Nanobody variants against a tail assembly protein

Target, the tail assembly protein: MKASEIIRTEKNSYRFKIKYSTLCDLREMGVDLMSEKGSKELQNDPTKFRLVFWKGLEAGEMRKFEKEEAFDIFDEVMEEVGPEEFAQIIPKALAIKTKPSKN

Starting nanobody, numbered sequentially along the chain: EVQLVESGGGVVQPGRSLRLSCAASGLSVGFGTMHWVRQAPGKGLEWIGNIKNTGSTDYNPSLKSLVTISRDDSTNTLYLQMNSLRAEDTAIYYCARENFIVSLGDPNPPFEFYWGKGTLVTVSS

Modelled complex:
Amino acid sequence: MKASEIIRTEKNSYRFKIKYSTLCDLREMGVDLMSEKGSKELQNDPTKFRLVFWKGLEAGEMRKFEKEEAFDIFDEVMEEVGPEEFAQIIPKALAIKTKPSKN
Amino acid sequence: EVQLVESGGGVVQPGRSLRLSCAASGLSVGFGTMHWVRQAPGKGLEWIGNIKNTGSTDYNPSLKSLVTISRDDSTNTLYLQMNSLRAEDTAIYYCARENFIVSLGDPNPPFEFYWGKGTLVTVSS
């Protein structure tokens, strides 16, 4: 079983994960991580980027967060980690496998 | 559509200072990392420095005492201040934005930058 990714700031550690339900929730909110167009929109739209963080935080921490709480945490993460490093965490946080691994 | 447009280049005497601008549209200069890069005639690209979303800057050590990068989020503009210009500072100057593509289908997506068209600085006595 794949564990959540860990996002570390100076004072905190946050679990982050993208489940199938996370992708569905985001799609209902207008964020499509599975398409090239939707993925490219994230690099230029901090409001959508923040929604991905919110729902991934809920999945990783296994609880609901109020929007204001999640967005305060997002600000902390953007200040200390930055958008480029966080963006690289997103594909690693995917918990869903669409085909078995073969070697 | 993302556009980066540099301006402020021209002919300048050695020892003078010059401030270059990079006007951005389709992205926020404060969201992500912005870079300045130059290319002297017949040479490769030389990295000058960057400014991160936090405002923190890093510089090419060989240029650190001569350049300053700043930005104005309200005008969405990136700046490069250059001091004590020398003939070897003659180059085309580019601003660039580090691309952070998120793709769940490709764990190693291509590394990309948005690039400006460049502005020519000629340092000549």

Every structure and binding verdict here was computed, not measured.

Trial 1. Versus the parent (the best design so far, here the starting one), N99D was predicted to bind worse. It added a negative charge to CDR3, but neither version could be placed reliably on the target, so contacts offered no explanation.

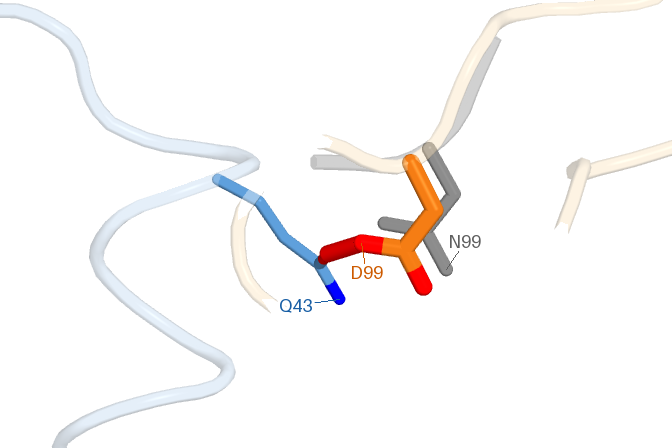
N99D near target Gln43, with the old side chain gray, the new one orange and the target blue. These views use one predicted model apiece and draw its polar contacts as dashes; the text counts only contacts that most of the models share.

Trial 2. Honestly, the F31L/F100Q mutant looked like a step backward in the prediction. It removed aromatic rings from CDR1 and CDR3, but the binding mode remained uncertain, leaving the cause open.

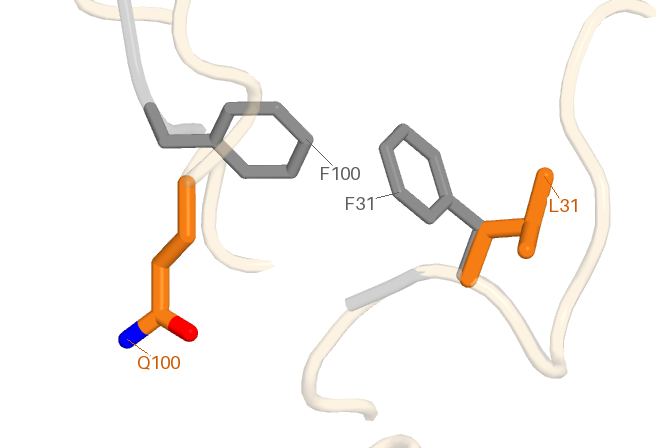
F31L and F100Q, with the old binder laid onto the new pose.

Trial 3. Relative to the parent, N53S/L104D/G105F greatly strengthened the predicted association and was carried forward. A defined pose appeared, with CDR2 Ser53 resting against target Pro83 and hydrogen-bonding to target Glu84 through both backbone and side chain. In CDR3, Phe105 covered the target's nonpolar Pro91 and Leu94, while Asp104 had no consistent partner. The three changes shared the credit.

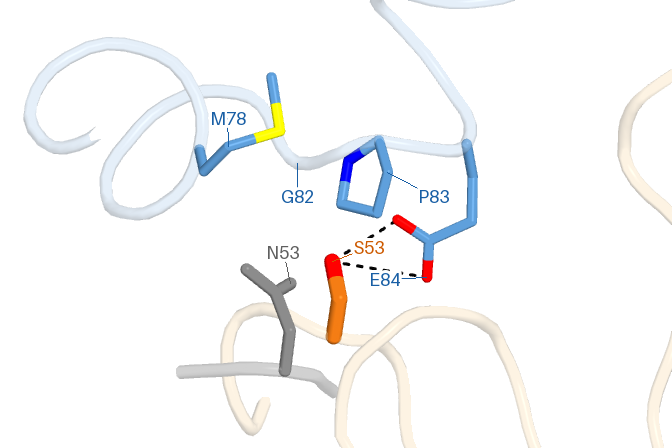
N53S with target Met78, Gly82, Pro83 and Glu84.

Trial 4. The model said S103G left the interface about as strong, so the parent stayed. Without its side chain, this CDR3 residue only grazed target Glu36, while binder Phe105 gained target Leu33 and Leu42, perhaps an even trade.

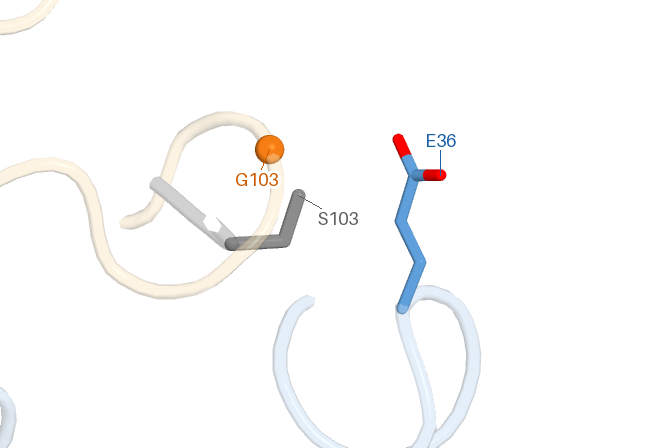
S103G beside target Glu36.

Trial 5. The N99T/F105V/E112T variant was one to drop, with far worse predicted binding and no reliable pose. In the parent's CDR3, Asn99 had leaned on target Gln43, Phe105 had covered target Pro91 and Leu94, and Glu112 had formed a salt bridge with target Lys40. Losing any of these could have mattered.

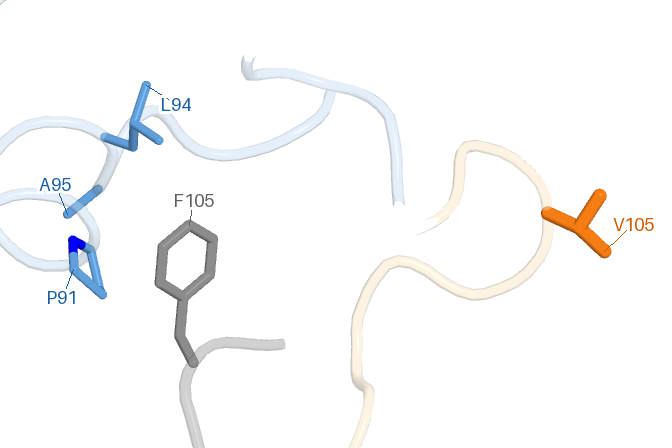
F105V laid onto the earlier pose, with target Pro91, Leu94 and Ala95.

Trial 6. Versus the parent, T54V/S103G was predicted to bind better and replaced it. CDR2 Thr54 had only skimmed the target from Met78 to Gly82, whereas the similarly sized but nonpolar valine settled against target Val81. Binder Gly103 again eased off target Glu36, and binder Arg97 gained a hydrogen bond to the target's Gln43 backbone. Since S103G alone had been neutral, the valine probably drove the gain, at least in this pairing.

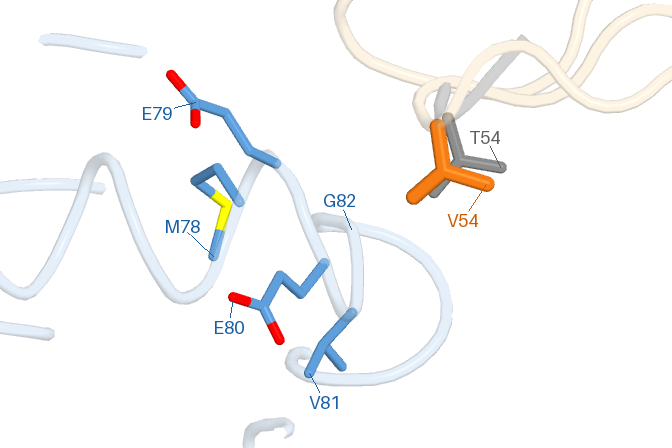
T54V alongside target Met78 through Gly82.

Trial 7. Honestly, the modelled I101P/D104L mutant looked like a step backward. Binder Ile101 had nestled among target Ser39, Leu42, Gln43 and Phe49, with a backbone hydrogen bond to that glutamine. Proline, which has no backbone NH, made only glancing contact. The pose moved, and binder Leu104 reached target Leu33, Met34, Ile90 and Pro91, apparently without compensating.

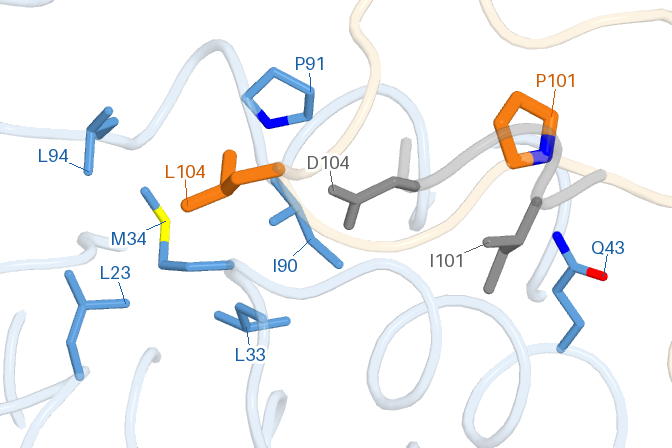
I101P and D104L near target Leu33, Met34, Gln43 and Ile90, with the old binder laid onto the new pose.

Trial 8. Relative to the parent, S53L greatly weakened the predicted association, leaving no dependable pose. Leucine cannot reproduce the serine hydroxyl's hydrogen bond to target Glu84, and it was probably too bulky beside target Pro83.

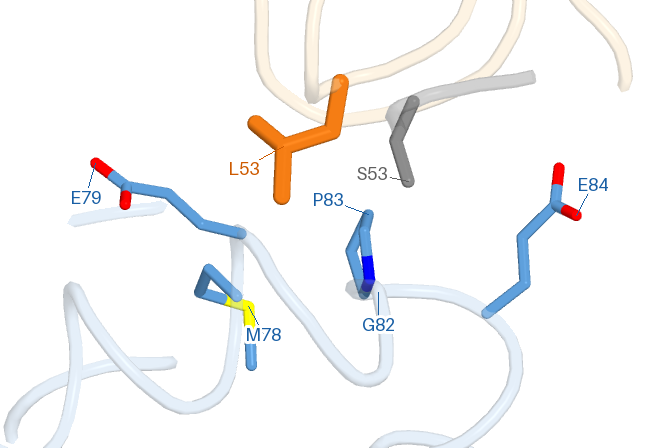
S53L with target Met78, Glu79, Gly82, Pro83 and Glu84.

Trial 9. The model said V54D/N99R weakened the interface severely, and it could not place the binder with confidence. Charges replaced the neutral side chains that had touched target Val81 and Gln43. Aspartate may have been repelled by target Glu79 and Glu80, or arginine may have been too long.

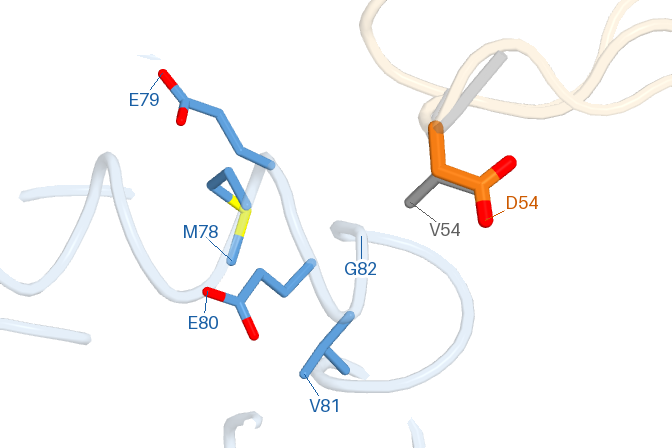
V54D laid onto the earlier pose, beside target Met78 through Gly82.

Trial 10. The F100R variant was a discard, predicted to bind far worse. Binder Phe100 had lain among target Gln43, Phe49, Pro83, Glu84 and Ala87. Arginine kept the backbone hydrogen bond to target Gln43 but rested against target Gln88 instead, and neighboring CDR3 contacts rearranged as the pose shifted. A flexible, charged chain seemed a poor substitute for a ring in this partly nonpolar site.

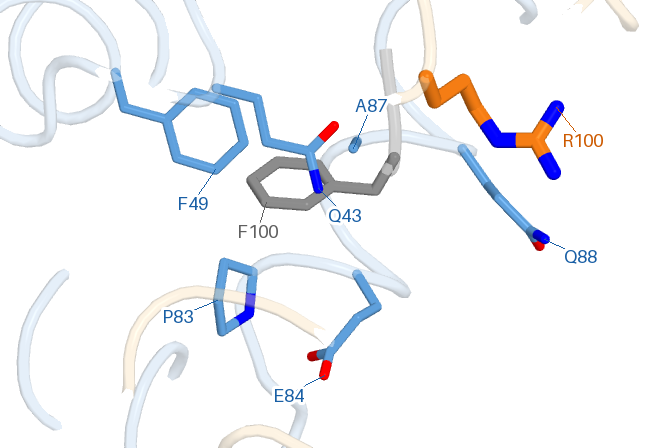
F100R with target Gln43, Phe49, Pro83, Glu84, Ala87 and Gln88.

Trial 11. Versus the parent, G26W/F31H/I101F was predicted to bind far worse, with no settled pose. Binder Gly26 had merely brushed target Asn44, but binder Phe31 had fitted against target Gln43, Pro46, Phe49, Phe74 and Pro83. Histidine may have been too polar there, or either of the other new rings too bulky.

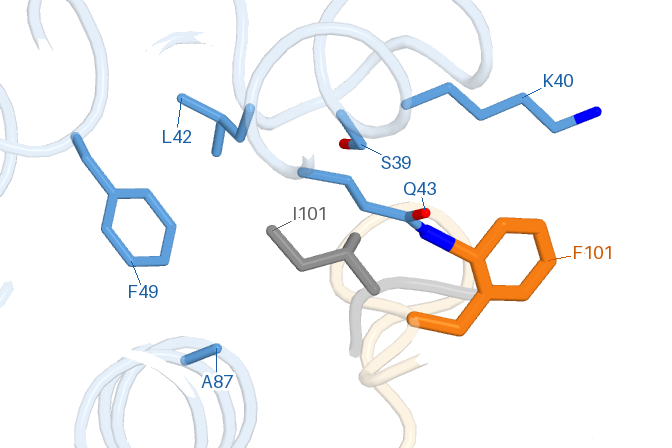
I101F with target Ser39, Leu42, Gln43 and Phe49.

Trial 12. Honestly, the V54T/I101L/F111Y mutant looked like a wash in the model, and was not kept. Binder Leu101 preserved the backbone bond to target Gln43 while trading target Phe49 for Ala87 and Pro91. Binder Thr54 loosened against target Val81, and binder position 111 had no lasting contact either way. Leucine thus seemed tolerated, and the valine dispensable in this combination.

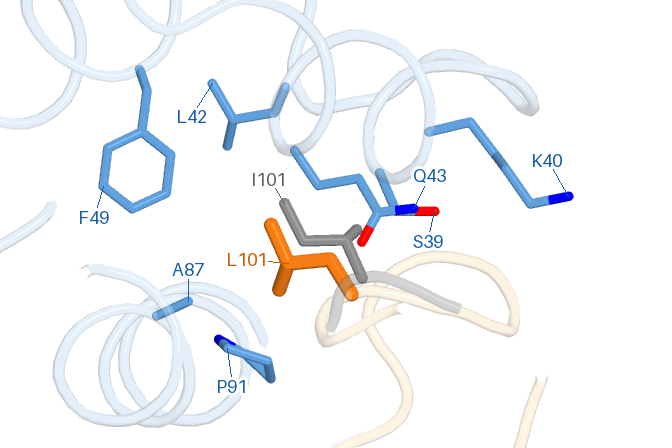
I101L with target Leu42, Gln43, Phe49, Ala87 and Pro91.

Trial 13. Relative to the parent, F31W/F105V weakened the predicted association. Binder Trp31 stayed in the hydrophobic pocket and hydrogen-bonded to the target's Gln43 backbone. Binder Val105, however, met only target Lys97 in a shifted pose, where phenylalanine had spanned target Leu33, Ser39, Ile90, Pro91 and Leu94. That lost coverage was a plausible cause, though neither change was tested alone.

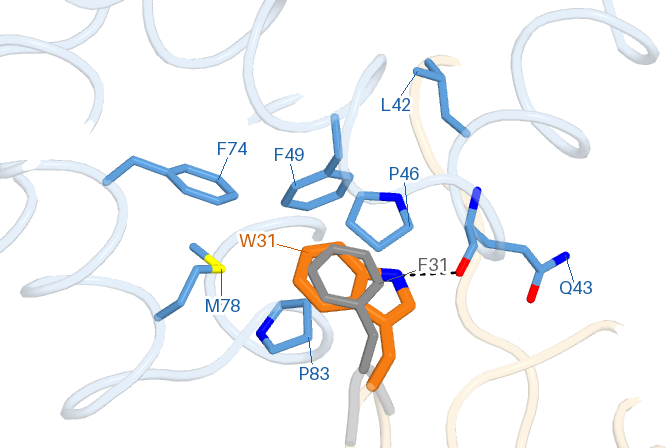
F31W with target Gln43, Pro46, Phe49, Phe74, Met78 and Pro83.

Trial 14. The model said F31Y/S53N/I101L weakened the interface sharply, leaving the pose unresolved. Binder Leu101 had been tolerated in trial 12, so suspicion fell on the other two. Tyrosine would bring a hydroxyl into a greasy pocket, and asparagine might not fit where serine had bonded to target Glu84.

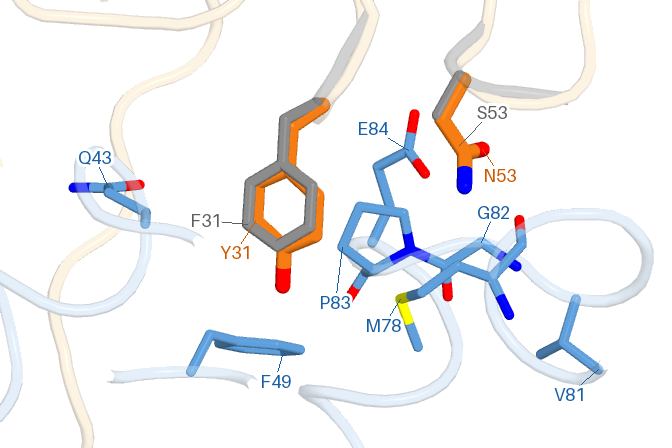
F31Y and S53N laid onto the earlier pose, with target Phe49, Met78, Pro83 and Glu84.

Trial 15. The F100K/Y114N variant was a reject, with far worse computed binding. Binder Asn114 still hydrogen-bonded to target Asn44, as tyrosine had. Binder Lys100 touched only target Ala87 and Gln88, losing the backbone bond to target Gln43 as the pose moved. The resemblance to F100R suggested that the lysine was the larger problem.

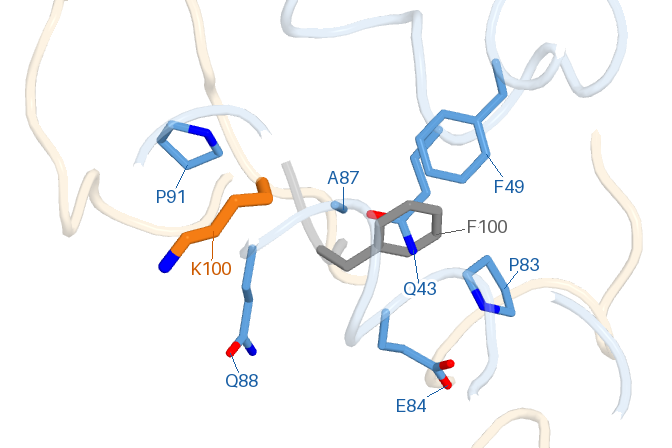
F100K with target Gln43, Phe49, Ala87 and Gln88.

Trial 16. Versus the parent, T33R/V54W/D104N was expected to bind worse. CDR1 Thr33 had held target Glu84 by backbone and side-chain hydrogen bonds, yet arginine hardly touched it despite the complementary charge. Binder Trp54 left target Val81, and binder Ser53 lost its backbone bond to the same glutamate. New hydrogen bonds from binder Asn104 to target Met34 and Ser39 apparently did not cover these losses.

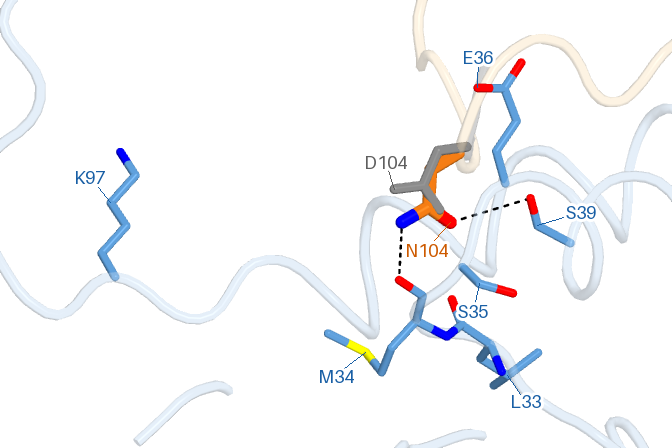
D104N with target Met34, Glu36 and Ser39.

Trial 17. Honestly, the F105W mutant looked like an improvement in the prediction, and it became the parent. Tryptophan kept phenylalanine's contacts with target Leu33, Ser39, Ile90, Pro91 and Leu94, added target Leu42, and hydrogen-bonded to the target's Leu33 backbone. A larger ring carrying an NH donor seemed well matched to a nonpolar patch with a backbone carbonyl at its edge.

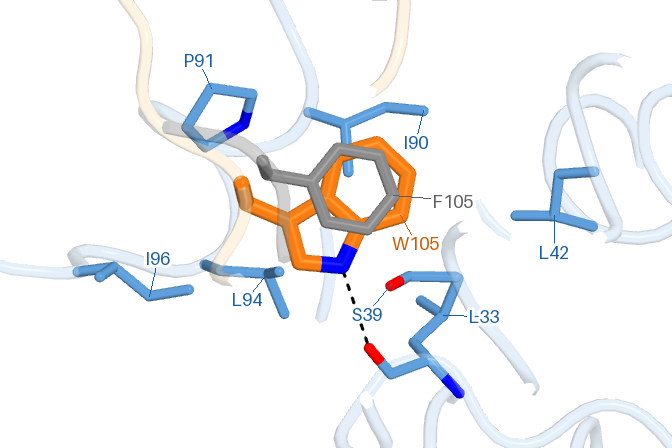
F105W with target Leu33, Ser39, Leu42, Ile90, Pro91 and Leu94.

Trial 18. Relative to the parent, D104L weakened the modelled association. Binder Asp104 had no steady partner, whereas leucine made a backbone bond to target Leu33 and lay against target Leu33, Met34, Ile90, Pro91 and Leu94. But binder Trp105 lost its hydrogen bond and its hold on target Ile90 and Pro91. The two neighbors appeared to compete for one patch, with leucine displacing the better occupant.

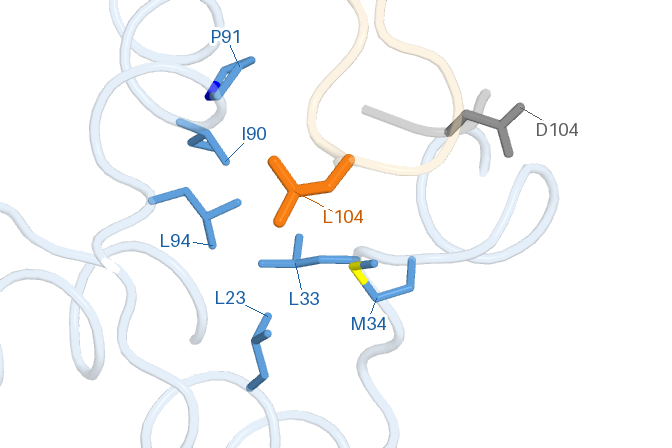
D104L near target Leu33, Met34, Ile90 and Pro91, with the old binder laid onto the new pose.

Trial 19. The model said R97Q/P107L weakened the interface. In CDR3, Gln97 exchanged arginine's bond to the target's Gln43 backbone for one to target Asn44, which binder Tyr114 stopped bonding. Binder Leu107 pressed against target Pro91 and Lys92, where proline had scarcely reached. The rearranged hydrogen bonds may have cost more than the added packing returned.

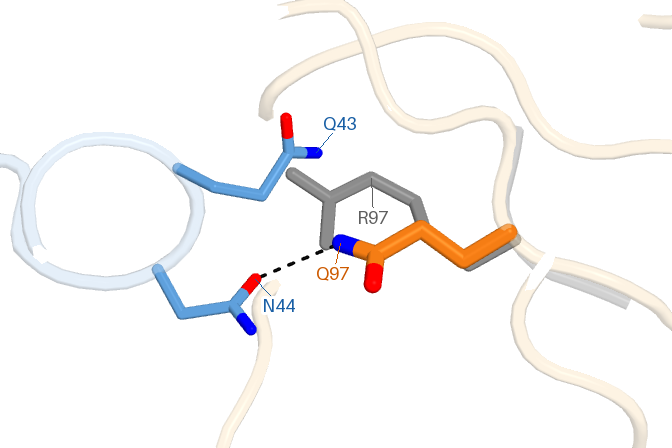
R97Q with target Gln43 and Asn44.

The best design overall came from trial 17, differing from the start by N53S, T54V, S103G, L104D and G105W: EVQLVESGGGVVQPGRSLRLSCAASGLSVGFGTMHWVRQAPGKGLEWIGNIKSVGSTDYNPSLKSLVTISRDDSTNTLYLQMNSLRAEDTAIYYCARENFIVGDWDPNPPFEFYWGKGTLVTVSS

Its predicted binding was far better than the starting design's, with moderate confidence in the modelled interface.

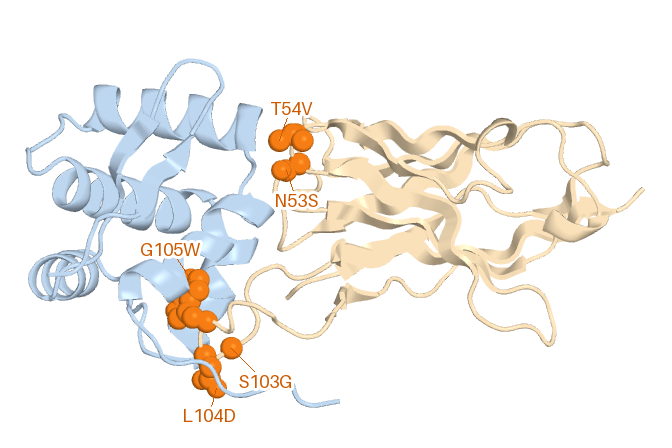
The whole final complex, with the target pale blue, the binder pale orange and side chains that differ from the start as orange spheres.

For this target, the predictions favored hydrophobic side chains laid against a mostly helical surface. Binder Phe31 and Phe100 shared the area around target Phe49 and Pro83, an aliphatic Ile101 (or possibly leucine) sat by target Leu42, and Trp105 covered the target's patch of Leu33, Ile90, Pro91 and Leu94. They also favored hydrogen bonds around that core: small hydroxyl residues at binder positions 33 and 53 for target Glu84, binder Arg97 and the backbone of positions 100 and 101 for target Gln43, and binder Tyr114 for target Asn44. Valine at binder position 54 was a less certain preference.

The clearest things to avoid in the binder were a positive charge in place of the ring at 100, bulk at 53, and a leucine at 104 that competed with Trp105. Combined changes also argued, less directly, against polar rings at 31, proline at 101 and valine at 105. Extra contacts generally did not improve predicted binding when they displaced these anchors.